Mutating a nanobody against the iron donor protein CyaY

The target is the iron donor protein CyaY from Alphaproteobacteria, with the sequence: MKDNLKNIAQKTLDDFFSLIEENYEEFDVDFEEEVLKFEKDDQIYILSFHEPTSQIWLSSPISGAHHFELKDKNNSKSWFSTRDLKLNLYDLILNEINK

The starting nanobody, numbered sequentially like the target rather than by an antibody scheme, is: QVQLQESGGGLVQAGGSLRLSCAASGSRRVILGVGWYRQAPGKEREFVAGISYSGNAEYADSVKGRFTISRDNAKNTVYLQMNSLKPEDTAVYYCAVLRLGFGFYGFGNPSNAGYWGQGTQVTVSS

All structures and binding outcomes here are computed predictions, not measurements.

After mutating Ser52 to Asn in CDR2 and Gly101 to Leu in CDR3, the binder is predicted to hold the target more loosely than the starting design, which remains the incumbent. Ser52 originally grazes the target's Asp15, while the Gly101 backbone hydrogen-bonds to the target's Ser78 and Asn88. The variant has no reliable pose. Leucine may crowd that close backbone approach, but either mutation could be responsible.

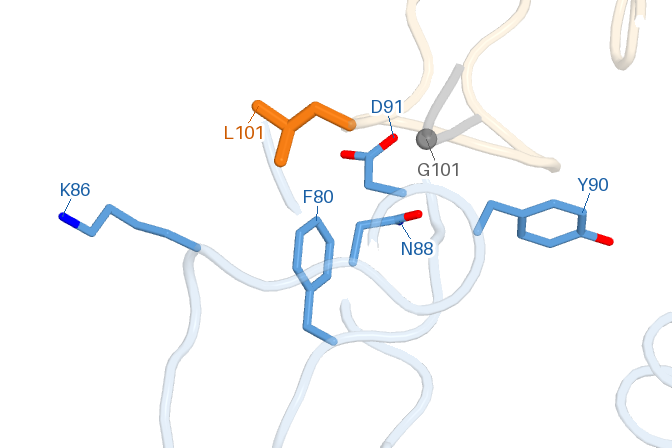
Gly101 to Leu near the target's Phe80, Asn88, Tyr90 and Asp91, with old side chains gray, new ones orange and target residues blue. In every panel, a dashed line is a polar contact in that particular model; the text counts only contacts that most of the models share.

The variant carrying Arg29 to Tyr in CDR1 and Tyr105 to Arg in CDR3 is predicted to underperform the incumbent in binding. Arg29 forms a salt bridge with the target's Glu26, hydrogen-bonds to its Asn23 backbone and rests against its Tyr24. Tyr105 lies against the target's Ile8 and Lys77. No dependable pose emerges, though the exchange plausibly sacrifices a charge pair and brings positive charge near a lysine.

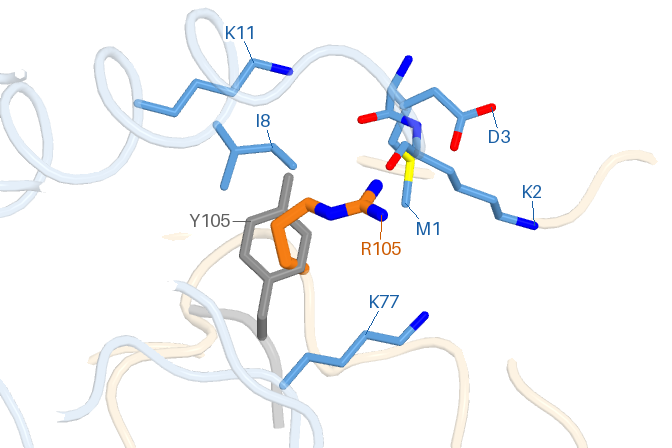
Tyr105 to Arg near the target's Asp3, Ile8, Lys11 and Lys77.

With Gly101 to Arg alone, the modelled complex seems far more loosely bound, and the incumbent stays. The variant cannot be placed with confidence. Both leucine and arginine at this position accompany an uncertain pose, suggesting little room for a large side chain where the backbone meets the target's Ser78 and Asn88.

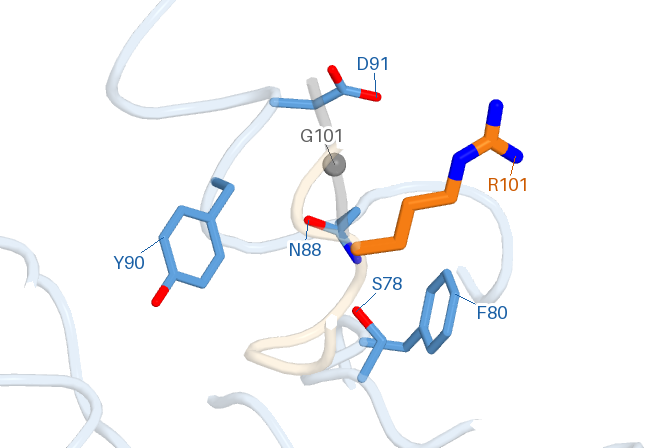
Gly101 to Arg, overlaid on the earlier pose, near the target's Ser78, Phe80 and Asn88.

Relative to the incumbent, Leu100 to Asn in CDR3 is predicted to strongly favor complex formation, and this variant becomes the incumbent. Leucine leans on the target's Leu94, whereas asparagine only brushes its Asn88, Tyr90, Asp91 and Leu94. The binder's Gly101 also loses its bond to the target's Asn88. These contacts do not explain the gain, although a small amide may suit this partly polar patch.

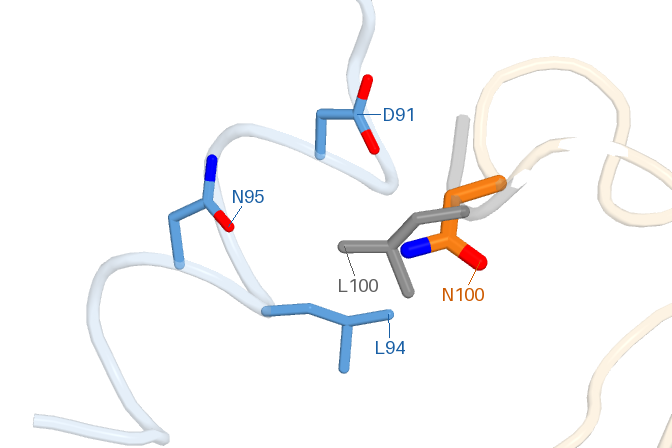
Leu100 to Asn near the target's Asp91, Leu94 and Asn95.

After Asn56 to Tyr in CDR2 and Phe104 to Ile in CDR3, the binder is predicted to grip the target more tightly, and both mutations carry forward. Tyr56 keeps asparagine's contact with the target's Lys11 and adds a hydrogen bond to its Asp14, probably thanks to its longer reach. Ile104 trades phenylalanine's contact with the target's Lys11 for packing against its Asp15 and Tyr90. Their separate contributions are unknown.

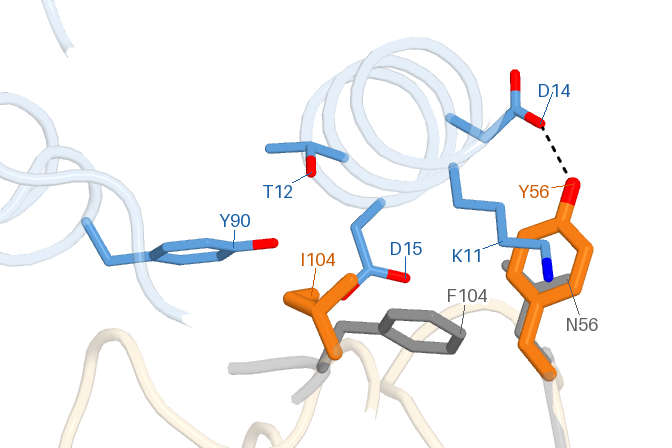
Phe104 to Ile and Asn56 to Tyr near the target's Lys11, Asp14, Asp15 and Tyr90.

The variant with Asn100 to Leu and Phe102 to Gly in CDR3 falls far below the incumbent in predicted binding. In the incumbent, Asn100 now hydrogen-bonds to the target's Asp91 and, through its backbone, Asn88, while Phe102 covers the target's Ser76 and Ser78. Leu100 merely skims the target's Asn95, and Gly102 makes no lasting contact. The pose shifts, and although the binder's Leu32 gains the target's Leu94, its Gly101, Ile104 and Tyr105 all lose contacts. Removing both an amide and a ring apparently unsettles CDR3.

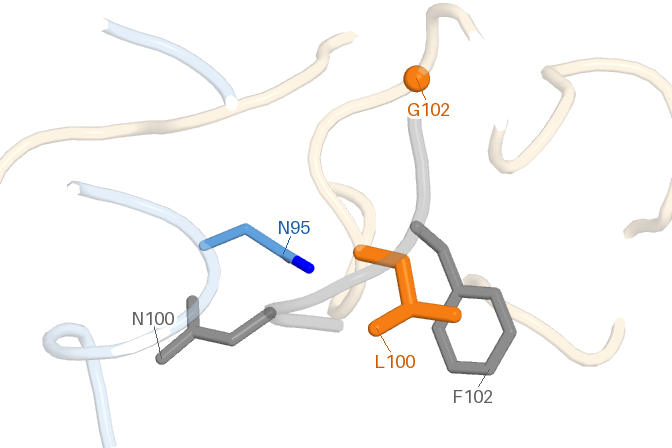
Asn100 to Leu and Phe102 to Gly near the target's Asn95, with the old binder overlaid on the new pose.

With Gly108 to Met and Asn109 to Gly in CDR3, the predicted complex seems more loosely bound, so neither is kept. Gly108 lightly touches the target's Asn75, but methionine finds no consistent partner. Asn109 hydrogen-bonds to the backbone of the target's Asn74, whereas glycine only grazes its Asn75. The binder's Ile104 also leaves the target's Asp15. The missing amide may deprive the loop of an anchor.

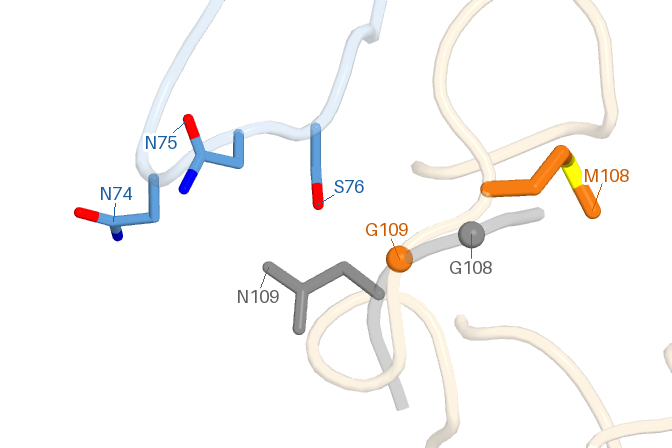
Asn109 to Gly and Gly108 to Met near the target's Asn74, Asn75 and Ser76.

Relative to the incumbent, Ser54 to Gly in CDR2 with Pro110 to Leu in CDR3 is predicted to strongly disfavor complex formation, and both are dropped. Ser54 sits against the target's Asp15, hydrogen-bonding through backbone and side chain, and glycine loses all of this. Neither residue at position 110 contacts the target steadily. The pose moves: the binder's Val30 gains the target's Leu19, but its Leu32, Ser52 and Tyr56 lose interactions with the target's Tyr90, Asp15 and Asp14, respectively. Adding glycine and removing proline could each make a loop more flexible.

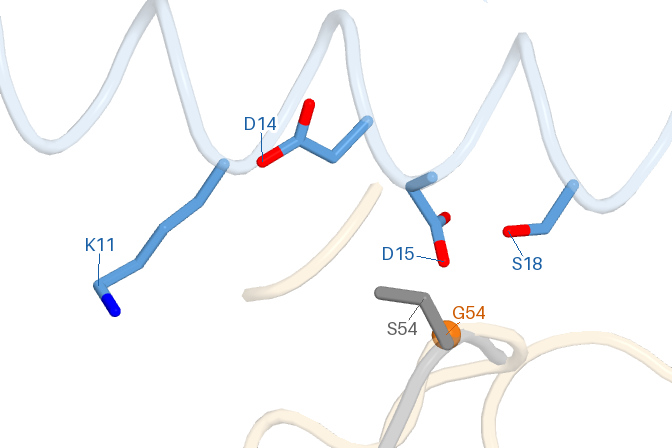
Ser54 to Gly near the target's Lys11, Asp14, Asp15 and Ser18.

After Ile104 to Val, the binder is predicted to hold on about as tightly as the incumbent, which stays. Isoleucine contacts the target's Asp15 and Tyr90, while valine nestles against its Lys11, Thr12 and Asp15. The binder's Ser54 also picks up the target's Asp14. Either branched aliphatic side chain seems to fit this helix face.

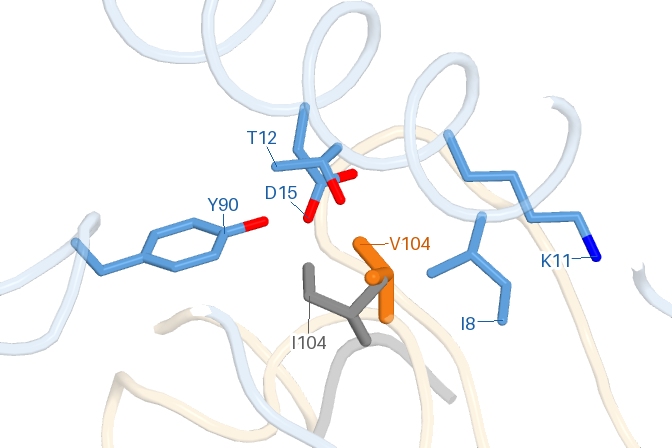
Ile104 to Val near the target's Lys11, Thr12, Asp15 and Tyr90.

The variant carrying Asn100 to Arg and Asn109 to Asp is predicted to bind far less well than the incumbent and is discarded. Its pose is too uncertain to read. Arginine might seem a natural partner for the target's Asp91, but may be too long for asparagine's place. Aspartate, unlike Asn109, has no side-chain donor to offer the target's Asn74 backbone.

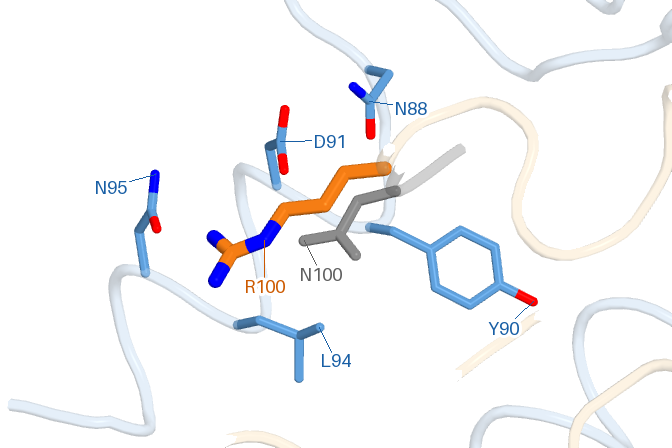
Asn100 to Arg, overlaid on the earlier pose, near the target's Asn88, Asp91 and Leu94.

With Arg29 to Tyr and Leu32 to Phe in CDR1, the computed complex seems much more loosely bound, leaving the incumbent in place. Phe32 extends leucine's contact with the target's Tyr90 to its Asp15, Phe16, Leu19 and Leu94. However, Tyr29 retains none of arginine's contacts, here with the target's Asn23, Tyr24 and Asn98, and the binder's Val30 parts from the target's Asn23. Broader packing at one position need not compensate for losses nearby.

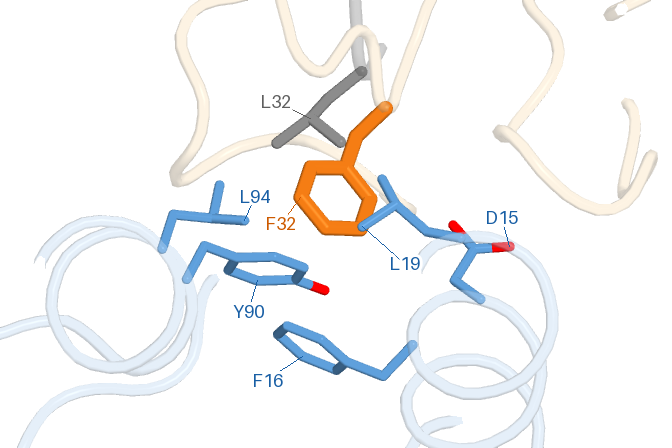
Leu32 to Phe near the target's Asp15, Phe16, Leu19, Tyr90 and Leu94.

Relative to the incumbent, Leu32 to Met with Gly108 to Tyr is predicted to disfavor complex formation, and neither carries forward. Met32 keeps the target's Tyr90 and adds its Leu19, while Tyr108 turns a light touch on the target's Asn75 into packing. These gains do not explain the result. One possible cost is that the binder's Glu58 now approaches the target's Asp3, bringing negative charges together.

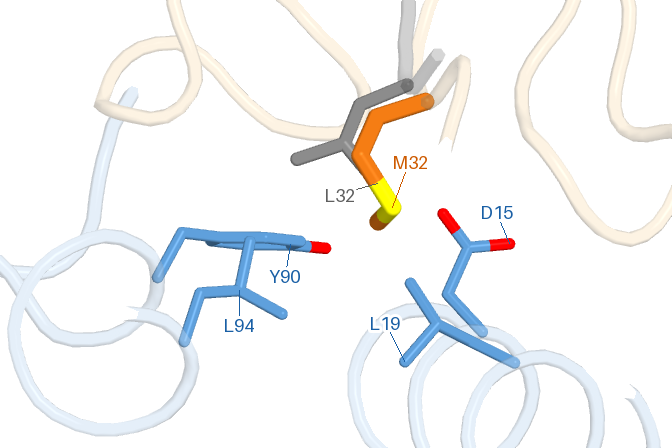
Leu32 to Met near the target's Asp15, Leu19, Tyr90 and Leu94.

After Ser54 to Ala and Gly108 to Arg, the binder is predicted to hold the target more tightly, making this variant the incumbent. Ala54 gives up the hydroxyl's bond to the target's Asp15 but, unlike the earlier glycine, preserves the backbone bond and packing. The hydroxyl therefore appears dispensable. Arg108 settles against the target's Asn75, but so did tyrosine, so that contact alone is an unconvincing explanation. Neither mutation can take sole credit.

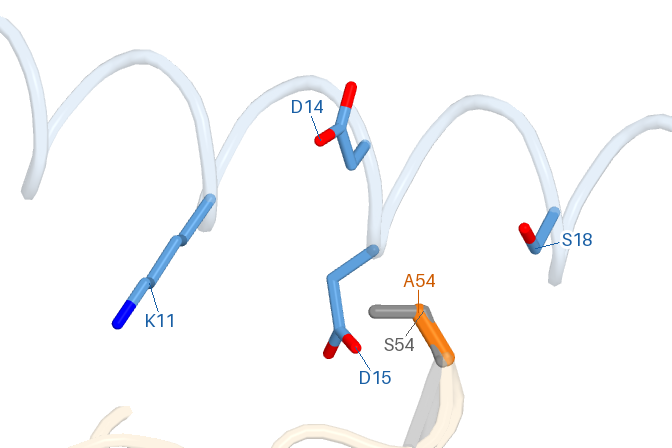
Ser54 to Ala near the target's Lys11, Asp14, Asp15 and Ser18.

The variant with Tyr53 to Arg in CDR2 and Ile104 to Val is predicted to trail the incumbent by a wide margin in binding and is set aside. Tyr53 lies across the target's Ser18, Leu19 and Glu22, hydrogen-bonding to its Asp15, Glu22 and Asn23. Arginine keeps much of this and forms a salt bridge with the target's Glu22, but no longer packs against that residue or Ser18. Val104 keeps the target's Asp15 but loses its Lys11 and Thr12, which isoleucine contacts in this incumbent. The binder's Asn73 gains a bond to the target's Glu22, while its Asn100 loses the one to Asn88. Since valine alone was neutral earlier, the lost ring is the likelier cause.

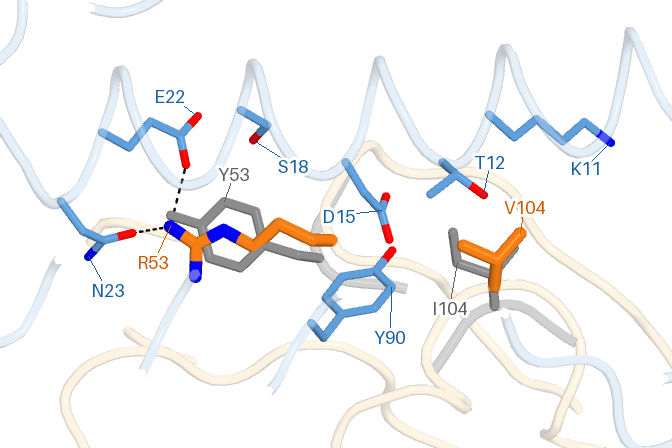
Tyr53 to Arg and Ile104 to Val near the target's Lys11, Asp15, Ser18, Glu22 and Asn23.

With Tyr56 to Asn and Asn100 to Arg, the modelled complex seems far more loosely bound, so the incumbent stands. The binder adopts a different pose. Position 56 abandons the target's Lys11 and Asp14 for faint contact with its Lys73, Lys86 and Asp91. Arg100 meets the target's Lys99 instead of bonding to its Asn88 and Asp91. Together, the original residues seem to help fix the binder's orientation.

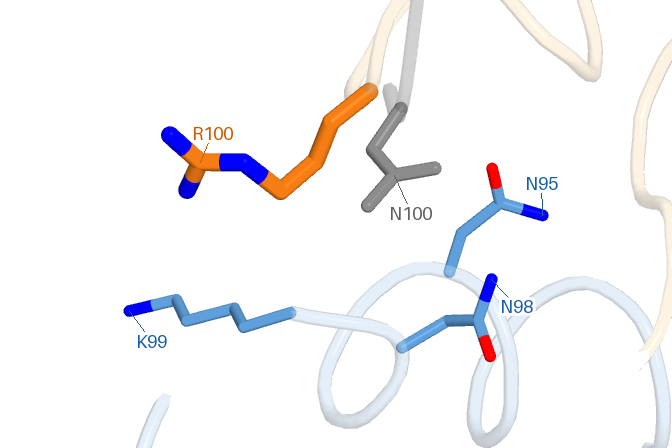
Asn100 to Arg near the target's Asn95, Asn98 and Lys99, with the old binder overlaid on the new pose.

Relative to the incumbent, Tyr56 to Arg with Tyr105 to Gln is predicted to strongly disfavor complex formation, and both are rejected. Tyr56 covers the target's Lys11 and Asp14. Tyr105 now hydrogen-bonds to the target's Asp3 and Lys11, rests on its Ile8 and Lys77, and pairs backbones with Lys77. The variant yields no trustworthy pose, perhaps because flexible polar chains cannot replace rings that both pack and hydrogen-bond.

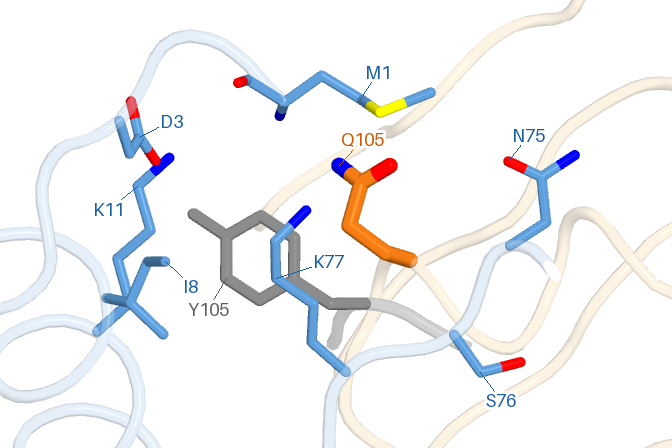
Tyr105 to Gln, overlaid on the earlier pose, near the target's Asp3, Ile8, Lys11 and Lys77.

The best design overall carries Ser54 to Ala, Asn56 to Tyr, Leu100 to Asn, Phe104 to Ile and Gly108 to Arg. It has a confidently modelled interface and is predicted to bind far better than the start. Its sequence is: QVQLQESGGGLVQAGGSLRLSCAASGSRRVILGVGWYRQAPGKEREFVAGISYAGYAEYADSVKGRFTISRDNAKNTVYLQMNSLKPEDTAVYYCAVLRNGFGIYGFRNPSNAGYWGQGTQVTVSS

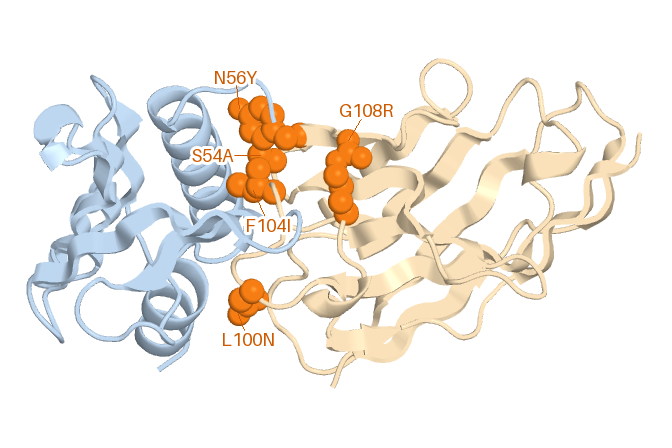
The whole final complex, with the target pale blue, the binder pale orange and side chains that differ from the start as orange spheres.

The predictions favor a binder that covers the target's helix from Ile8 to Asn23 with tyrosines at positions 53, 56 and 105, a small residue such as alanine at 54, and isoleucine or valine at 104. They favor Arg29 beside the target's Asn23 and Tyr24, with Leu32 against its Tyr90. In CDR3, the clearest preference is asparagine at 100, facing the target's Asn88 and Asp91. Gly101, Phe102, Arg108 and Asn109 line the target's stretch from Asn74 to Ser78 in the best design, though most of these preferences rest on paired mutations.

The predictions argue against large side chains at 101, leucine or arginine at 100 and, less certainly, replacing the interface tyrosines or introducing glycine at 54, 102 or 109. Extra packing or a new salt bridge is not enough when established contacts are lost along the way.